# Fitting a helical minibinder to a DUF7344 domain

The site on this target, a DUF7344 domain-containing protein from Halobacteriales, poses a mixed chemical problem. Its helices present aromatic and aliphatic side chains alongside charged ones, and a binder must cover the greasy surface without leaving a charge stranded away from water. Every structure and binding effect described here is computed, not measured.

Target sequence: MTEESGTPDRREGDSENTHVGAGGPQPLIDSVFEVLADWRRREVCQFFVEADAETATVAELAVLVAGCRPTAAPAGRSHGDLVDALAETHLPCLDRAGVVDYDPRSSTVRYRGQPTVEKWLEHVTAVDDRG

Starting binder, 70 residues: PSAAERAAIHAEIYRLMRQMDELEDQMHDVRARIAAAGGEDPGLLARLRRLERRFRRKARRFLENMERLQ

Computed backbone of the complex, before any changes:
């Protein structure tokens, strides 16, 4: 016994809070999965954790992420495409998960950190880097 | 993958995460006991290595299942 009892066993009762039930807080595990499913989001998180950095711009993150796959750097256009993907898809995803504060007007990203995301990122990165 | 396949993969991911949490707790406990013993207990060191191997196998499956959803 003693560990958290597997969590599925909470008789909390009201999954139907009067708050925004369907659009409200997602289970933390679903957020972790959403963040870690894409390699670009994993690299953004890994940069902040490894560099001990607090902020970065979208352009800076695009350079860092592009550098992780140097064999696929056919043209400078891929940098602009990555900037757009980070701004339109990946950073909003990280923001929703509480991992970053993303300000699209200033293109500034502030790392907040999410302990559960960081834990699972570490586990996945160790396996992924075994090559 | 179909909706049913995605649901099954998602359930397996959750199961793996729970199993990895349990293993990490056990490894944490064993590491604390090794430190308390001055780092010299061969039985605890062997147990830690076995837990670590199990953890890595589950972490590999976890990543594989996430990639199947891409």
């Amino acid at each position: 016994m003693t560990e958290e009892s597997g969590t599925p066993d909470r008789r909390e009762g009201d999954s139907e809070n009067t708050h925004v039930g369907a659009g409200g807080p997602q289970p933390l595990i679903d957020s972790v999965f959403e963040v870690l499913a894409d390699w670009r989001r994993r690299e953004v998180c890994q940069f902040f954790v490894e560099a001990d950095a607090e902020t970065a711009t979208v352009a800076e993150l695009a350079v860092l992420v592009a550098g992780c796959r140097p064999t696929a750097a056919p043209a400078g256009r891929s940098h602009g495409d990555l900037v757009d993907a980070l701004a339109e898809t990946h950073l909003p995803c990280l923001d929703r998960a509480g991992v970053v504060d993303y300000d699209p007007r200033s293109s500034t990203v502030r790392y907040r950190g999410q302990p559960t995301v960081e834990k699972w990122l570490e586990h996945v990165t160790a396996v992924d880097d075994r090559g | 993958p179909s909706a049913a396949e995605r649901a099954a993969i998602h359930a397996e991911i959750y199961r793996l995460m729970r199993q990895m949490d349990e293993l990490e707790d056990q490894m944490h406990d064993v590491r604390a006991r090794i430190a308390a013993a001055g780092g010299e207990d061969p039985g605890l060191l062997a147990r830690l290595r076995r837990l670590e191997r199990r953890f890595r196998r589950k972490a590999r499956r976890f990543l594989e299942n996430m990639e199947r959803l891409q």

The binder meets the site with two helices. Each variant is compared with the parent sequence, meaning the best design up to that point, and every change is in the binder.

## Variant 1: R18N and L63M

The model suggests that R18N with L63M lowers affinity for the target. Binder R18 has no steady contact, whereas L63, on helix 2, rests against target V124. That makes L63M the likelier cause, but the variant has no reliable pose and neither change is isolated. Both are dropped.

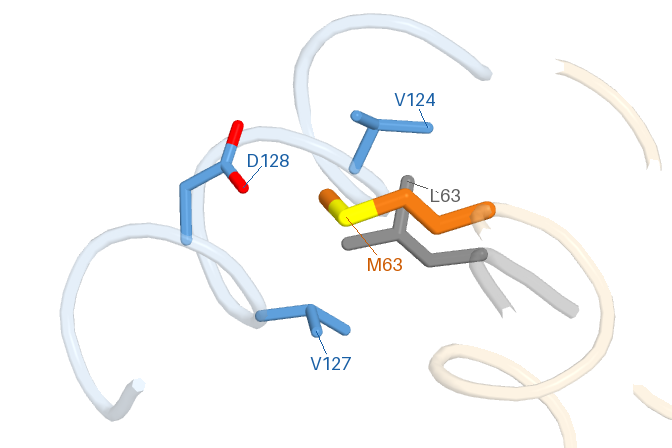
L63M near target V124, V127 and D128, with the old side chain gray, the new one orange and target residues blue. Only one of the repeated predictions is pictured each time, with dashes for its possible hydrogen bonds; the discussion ignores those that don't recur across predictions.

## Variant 2: E67K and Q70N

E67K with Q70N versus the parent sequence: much stronger predicted binding. Binder E67 has no steady partner, and K67 only grazes target A37. At the binder's terminus, the shorter N70 keeps glutamine's hydrogen bond to the A37 backbone, while elsewhere binder A59 now meets target V127. Removing a negative charge may suit this acidic target, though either change could be responsible. Both carry forward.

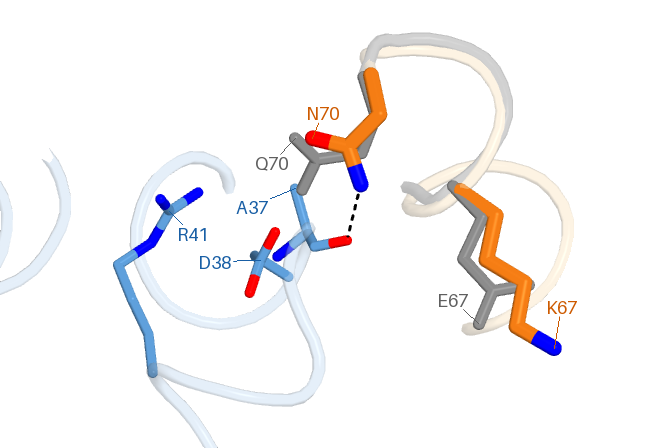
Q70N and E67K near target A37, D38 and R41, with the old binder laid onto the new pose.

## Variant 3: Y14R

Should Y14R be adopted, the target is expected to be held far more weakly. On helix 1, binder Y14 lies against target I29 and F33 and hydrogen-bonds to D30. The arginine variant cannot be placed with confidence, so its contacts offer no explanation. Tyrosine stays.

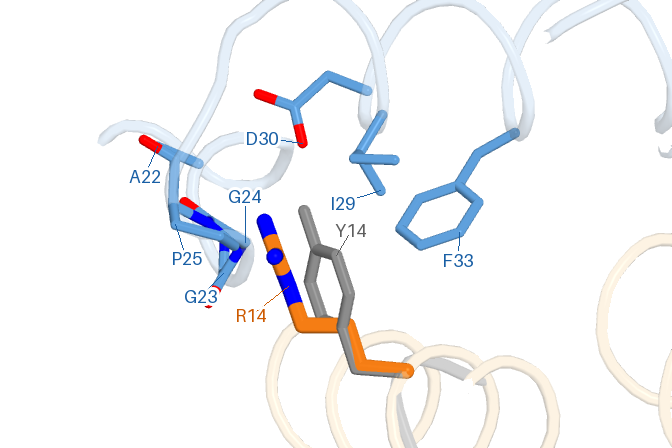
Y14R laid onto the parent's pose, near target I29, D30 and F33.

## Variant 4: Y14H

With Y14H, the modelled binder appears to bind much less tightly. Histidine is aromatic, but shorter and more polar than tyrosine, and may be unable to cover target I29 and F33 while reaching D30. No dependable pose confirms this, and the change is dropped.

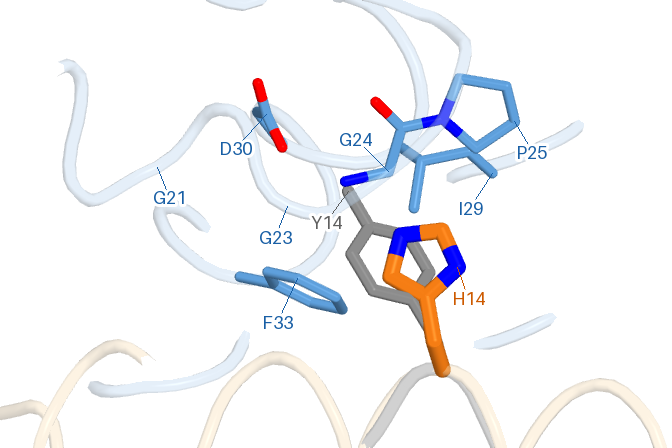
Y14H laid onto the parent's pose, beside target I29, D30 and F33.

## Variant 5: I13W

If I13W is introduced, binding is predicted to weaken sharply. Binder I13 touches target F33, and tryptophan reaches I29 and V32 as well. However, binder M17 loses its own contact with F33, suggesting that the bulky indole disturbs the neighbouring packing. The parent sequence stands.

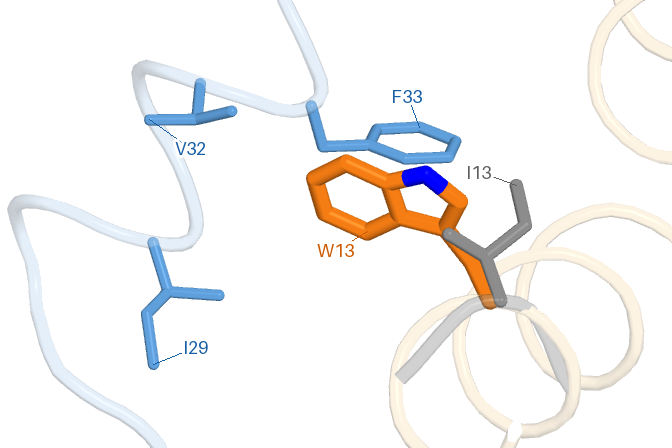
I13W among target I29, V32 and F33, with the old binder laid onto the new pose.

## Variant 6: R56M and R60E

The model suggests that R56M with R60E leaves affinity far lower. Both binder arginines lie against target V127, a reminder that arginine has a hydrocarbon stem. The pair also makes helix 2 more negative near target D128, which could cause repulsion, but the variant's pose is uncertain. Neither change is kept.

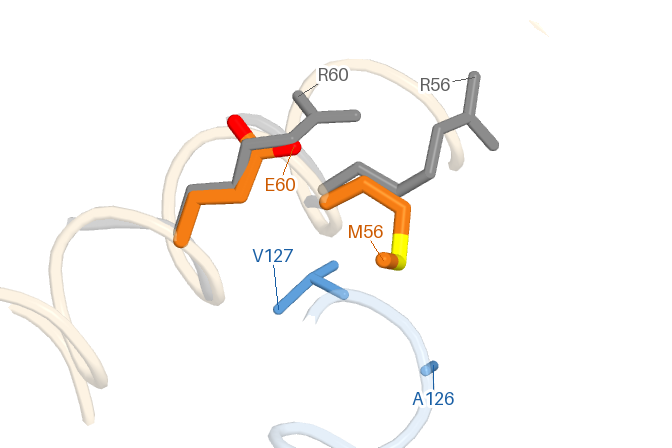
R56M and R60E laid onto the parent's pose, near target A126 and V127.

## Variant 7: H10K and I13L

H10K with I13L versus the parent sequence: much stronger computed binding. Both helix 1 positions touch target F33 before and after. Binder F62 now joins them on that ring, while binder D21 loses its packing against target W120. A better fit around F33 is a plausible reason, although the credit cannot be divided. Both changes enter the parent sequence.

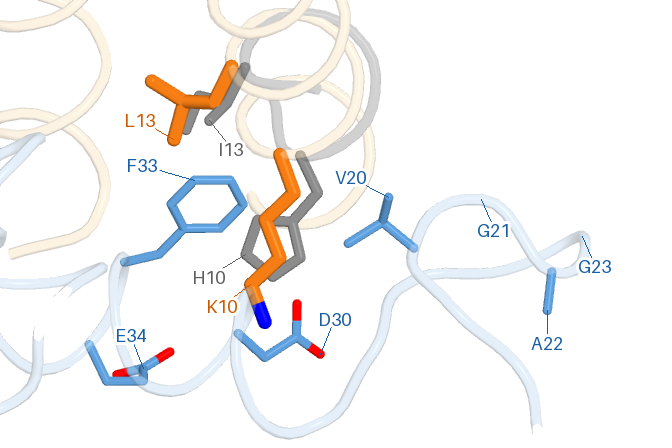
H10K and I13L near target D30, F33 and E34.

## Variant 8: L63H

Should L63H be adopted, the predicted hold on the target becomes far weaker. Binder L63 spans target V124, V127 and D128, whereas histidine keeps only V124. A flat, polar ring probably matches these valines less well than leucine does, and L63 stays.

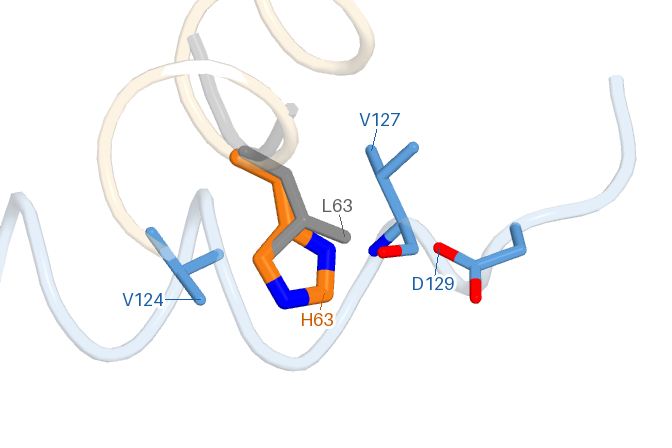
L63H near target V124, V127 and D129, with the old binder laid onto the new pose.

## Variant 9: K10Y and L63I

With K10Y and L63I, the binder appears in the model to bind far less tightly. Binder Y10 still touches target F33 but lacks lysine's charge, and I63 keeps the target valines but loses D128. Packing against target A37 also shifts from binder N70 to L69. Either the lost charge or isoleucine's different branching could matter. The pair is set aside.

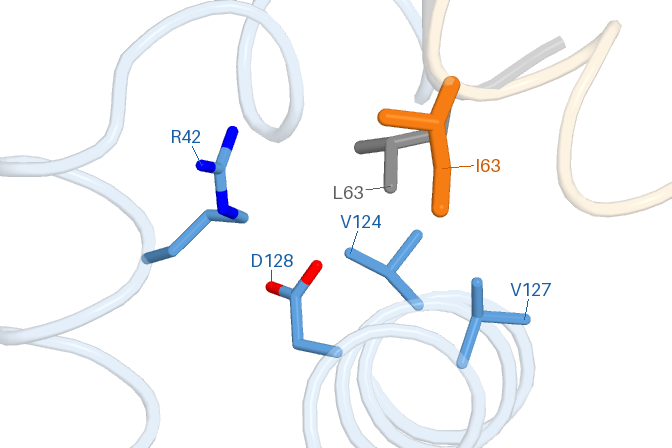
L63I with target R42, V124, V127 and D128.

## Variant 10: R60D and N70Q

If R60D and N70Q are introduced, binding is expected to weaken greatly. Binder D60 scarcely reaches target V127, where arginine packs, and binder L63 loses target D128. Binder Q70 touches target A37 and D38 and hydrogen-bonds to the A37 backbone. A short acid near D128 looks unfavourable, but this variant also undoes part of variant 2, so the cause is unresolved. Both changes are dropped.

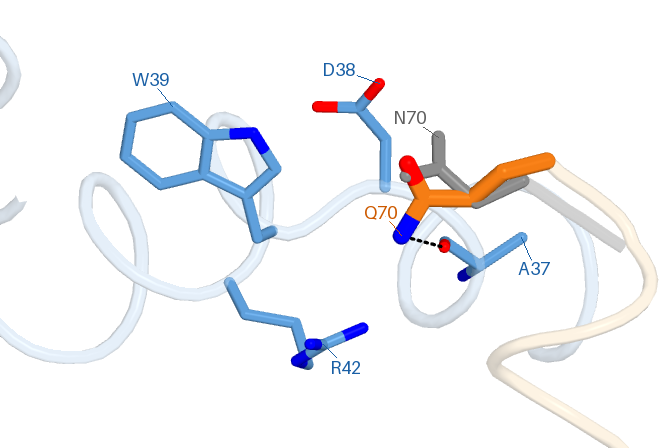
N70Q near target A37, D38, W39 and R42, with the old binder laid onto the new pose.

## Variant 11: M66I and L69E

The model suggests that M66I with L69E leaves affinity about where it was. Binder I66 keeps methionine's contacts with target L36 and A37 and adds F33, while E69 gives up leucine's contact with F33. Binder K67 also comes close to the like-charged target R42. Gains and losses may cancel, and the parent sequence is retained.

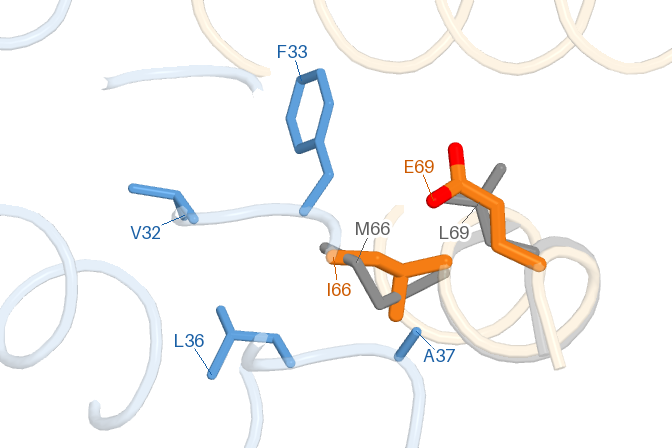
M66I and L69E near target F33, L36 and A37.

## Variant 12: M17F

M17F versus the parent sequence: much weaker predicted binding. Phenylalanine touches target I29, F33 and W120, just as methionine does. Yet binder K10 loses its packing against target F33, and binder N70 against target A37. The rigid ring may shift the binder where flexible methionine can adapt. M17 stays.

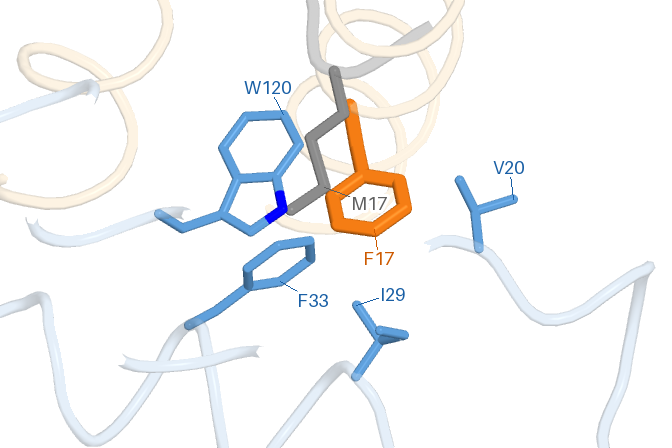
M17F among target I29, F33 and W120.

## Variant 13: D21S

Should D21S be adopted, the target is predicted to be held more weakly. Binder D21 forms a salt bridge with target K119, while the small, neutral serine only brushes K119 and W120. The lost charge pair is the likely cost, and aspartate is kept.

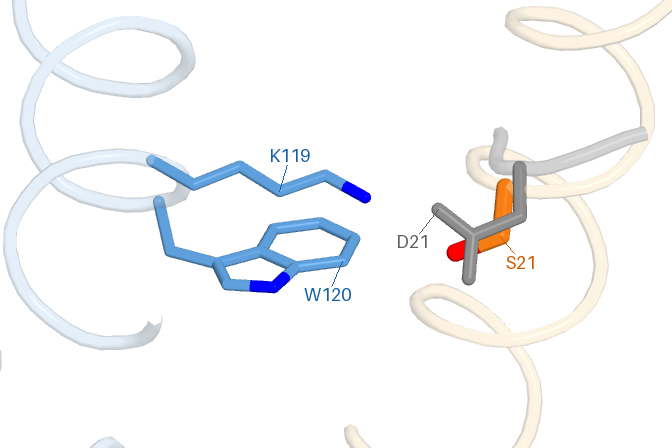
D21S beside target K119 and W120.

## Variant 14: Y14R

With Y14R, the current binder appears in the model to bind about as tightly as before. Arginine preserves the packing against target I29 and F33 and replaces the hydrogen bond to D30 with a salt bridge. The same change fares badly in variant 3, before H10K and I13L, so its effect seems to depend on its neighbours. With no clear gain, Y14 remains.

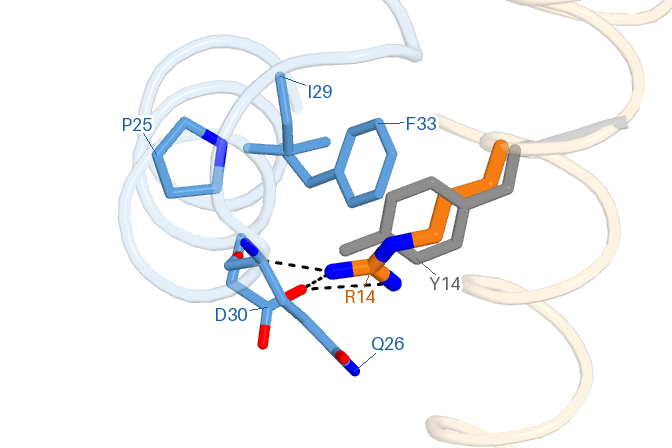
Y14R with target Q26, I29, D30 and F33.

## Variant 15: F55L and M66R

If F55L and M66R are introduced, computed binding weakens sharply. Binder F55 lies against target H123, and M66 against target L36 and A37. The pair removes a ring and puts a charge on nonpolar surface. Either could hurt, and no trustworthy pose distinguishes them. Neither carries forward.

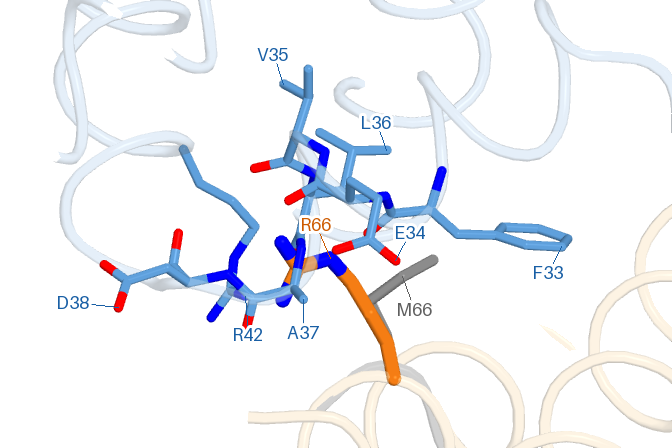
M66R laid onto the parent's pose, near target F33, L36, A37 and R42.

## Variant 16: M20Y and A59I

The model suggests that M20Y with A59I leaves affinity much lower. Binder M20 fits against target W120 and H123, and A59 against target V127. Both replacements are larger, so crowding is plausible, though the variant has no reliable pose. The parent sequence stands.

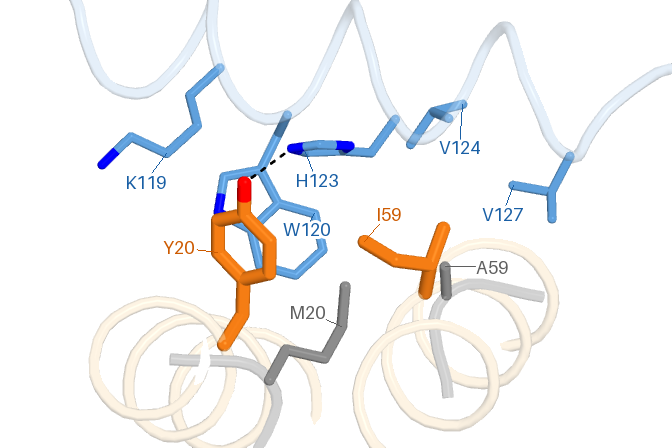
M20Y and A59I near target W120, H123 and V127.

## Variant 17: Y14A and E52Q

Y14A with E52Q versus the parent sequence: far weaker modelled binding. Alanine loses tyrosine's contacts with target I29 and D30 and hardly reaches F33. Binder position 52 has no steady contact in either form, which points toward Y14A without proving it. Both are dropped.

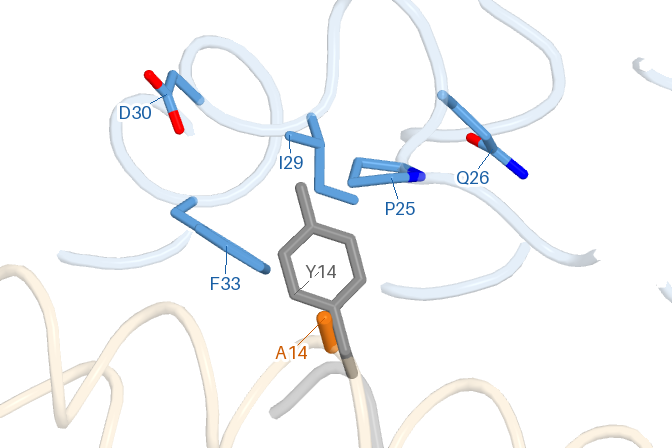
Y14A facing target I29, D30 and F33.

## Variant 18: E24T and R60V

Should E24T and R60V be adopted, the target is expected to be held more weakly. Binder T24 loses glutamate's salt bridge to target K119. Binder V60 still touches target V127, and binder D21 regains target W120. The missing salt bridge is the simplest explanation, though arginine's charge may also count. Neither change is kept.

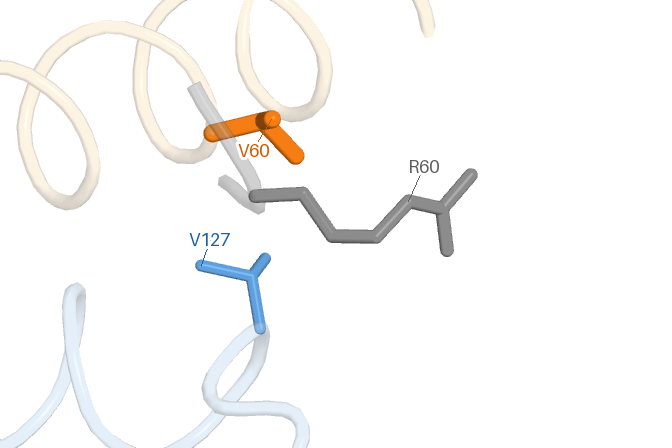
R60V against target V127.

## Variant 19: M66L

With M66L, the modelled binder appears to bind more tightly. Leucine keeps target L36 and trades A37 for F33. Meanwhile binder L69 picks up target A37, and binder Y14 gains a hydrogen bond to target Q26. Leucine's shape may seat the helix better; isoleucine also reaches F33 in variant 11, but L69E clouds that comparison. M66L is kept.

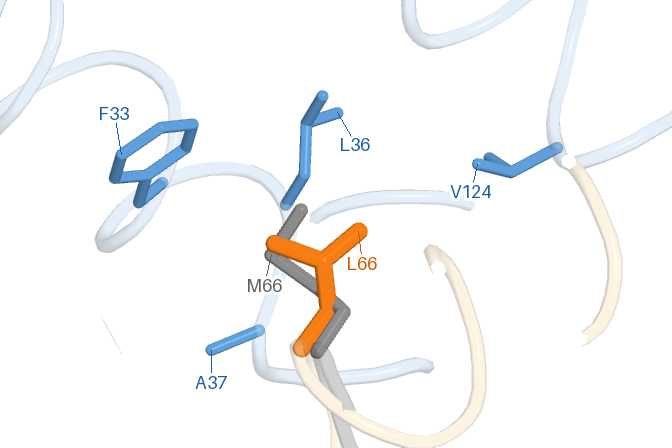
M66L among target F33, L36, A37 and V124.

## The final design: H10K, I13L, M66L, E67K and Q70N

Variant 19 is the best of the series and is predicted to bind far better than the starting design, with a confidently modelled interface.

Final sequence: PSAAERAAIKAELYRLMRQMDELEDQMHDVRARIAAAGGEDPGLLARLRRLERRFRRKARRFLENLKRLN

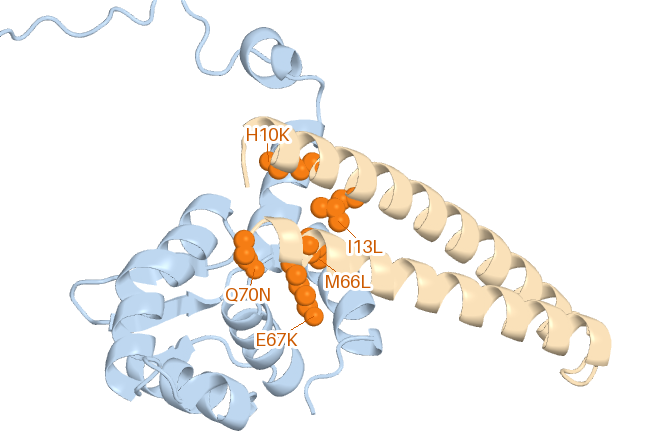
The final complex, with the target pale blue, the binder pale orange and side chains that differ from the start as orange spheres.

## What this target wants from a binder

The predictions favor a closely fitted nonpolar core. Binder L13, M17, F62, L66 and L69 surround target F33, binder M20 and F55 cover the region of target W120 and H123, and binder A59 and L63 meet target V127 and V124. Leucine fares best among the residues tried at binder positions 13, 63 and 66, and methionine at 17. Position 14 seems to need a long side chain that both packs and reaches target D30: tyrosine, or arginine in a suitable background.

Around that core, the predictions favor complementary polar groups. Binder D21 and E24 pair with target K119, binder K10 with target D30 and E34, and binder R6 with E34, while binder N70 hydrogen-bonds to the backbone of target A37.

They disfavor bulky rings at binder positions 13 and 17, histidine at 14 or 63, and loss of the acid at 21. Paired changes also warn, less certainly, against acids at 60, a charge at 66 and added bulk at 20 and 59.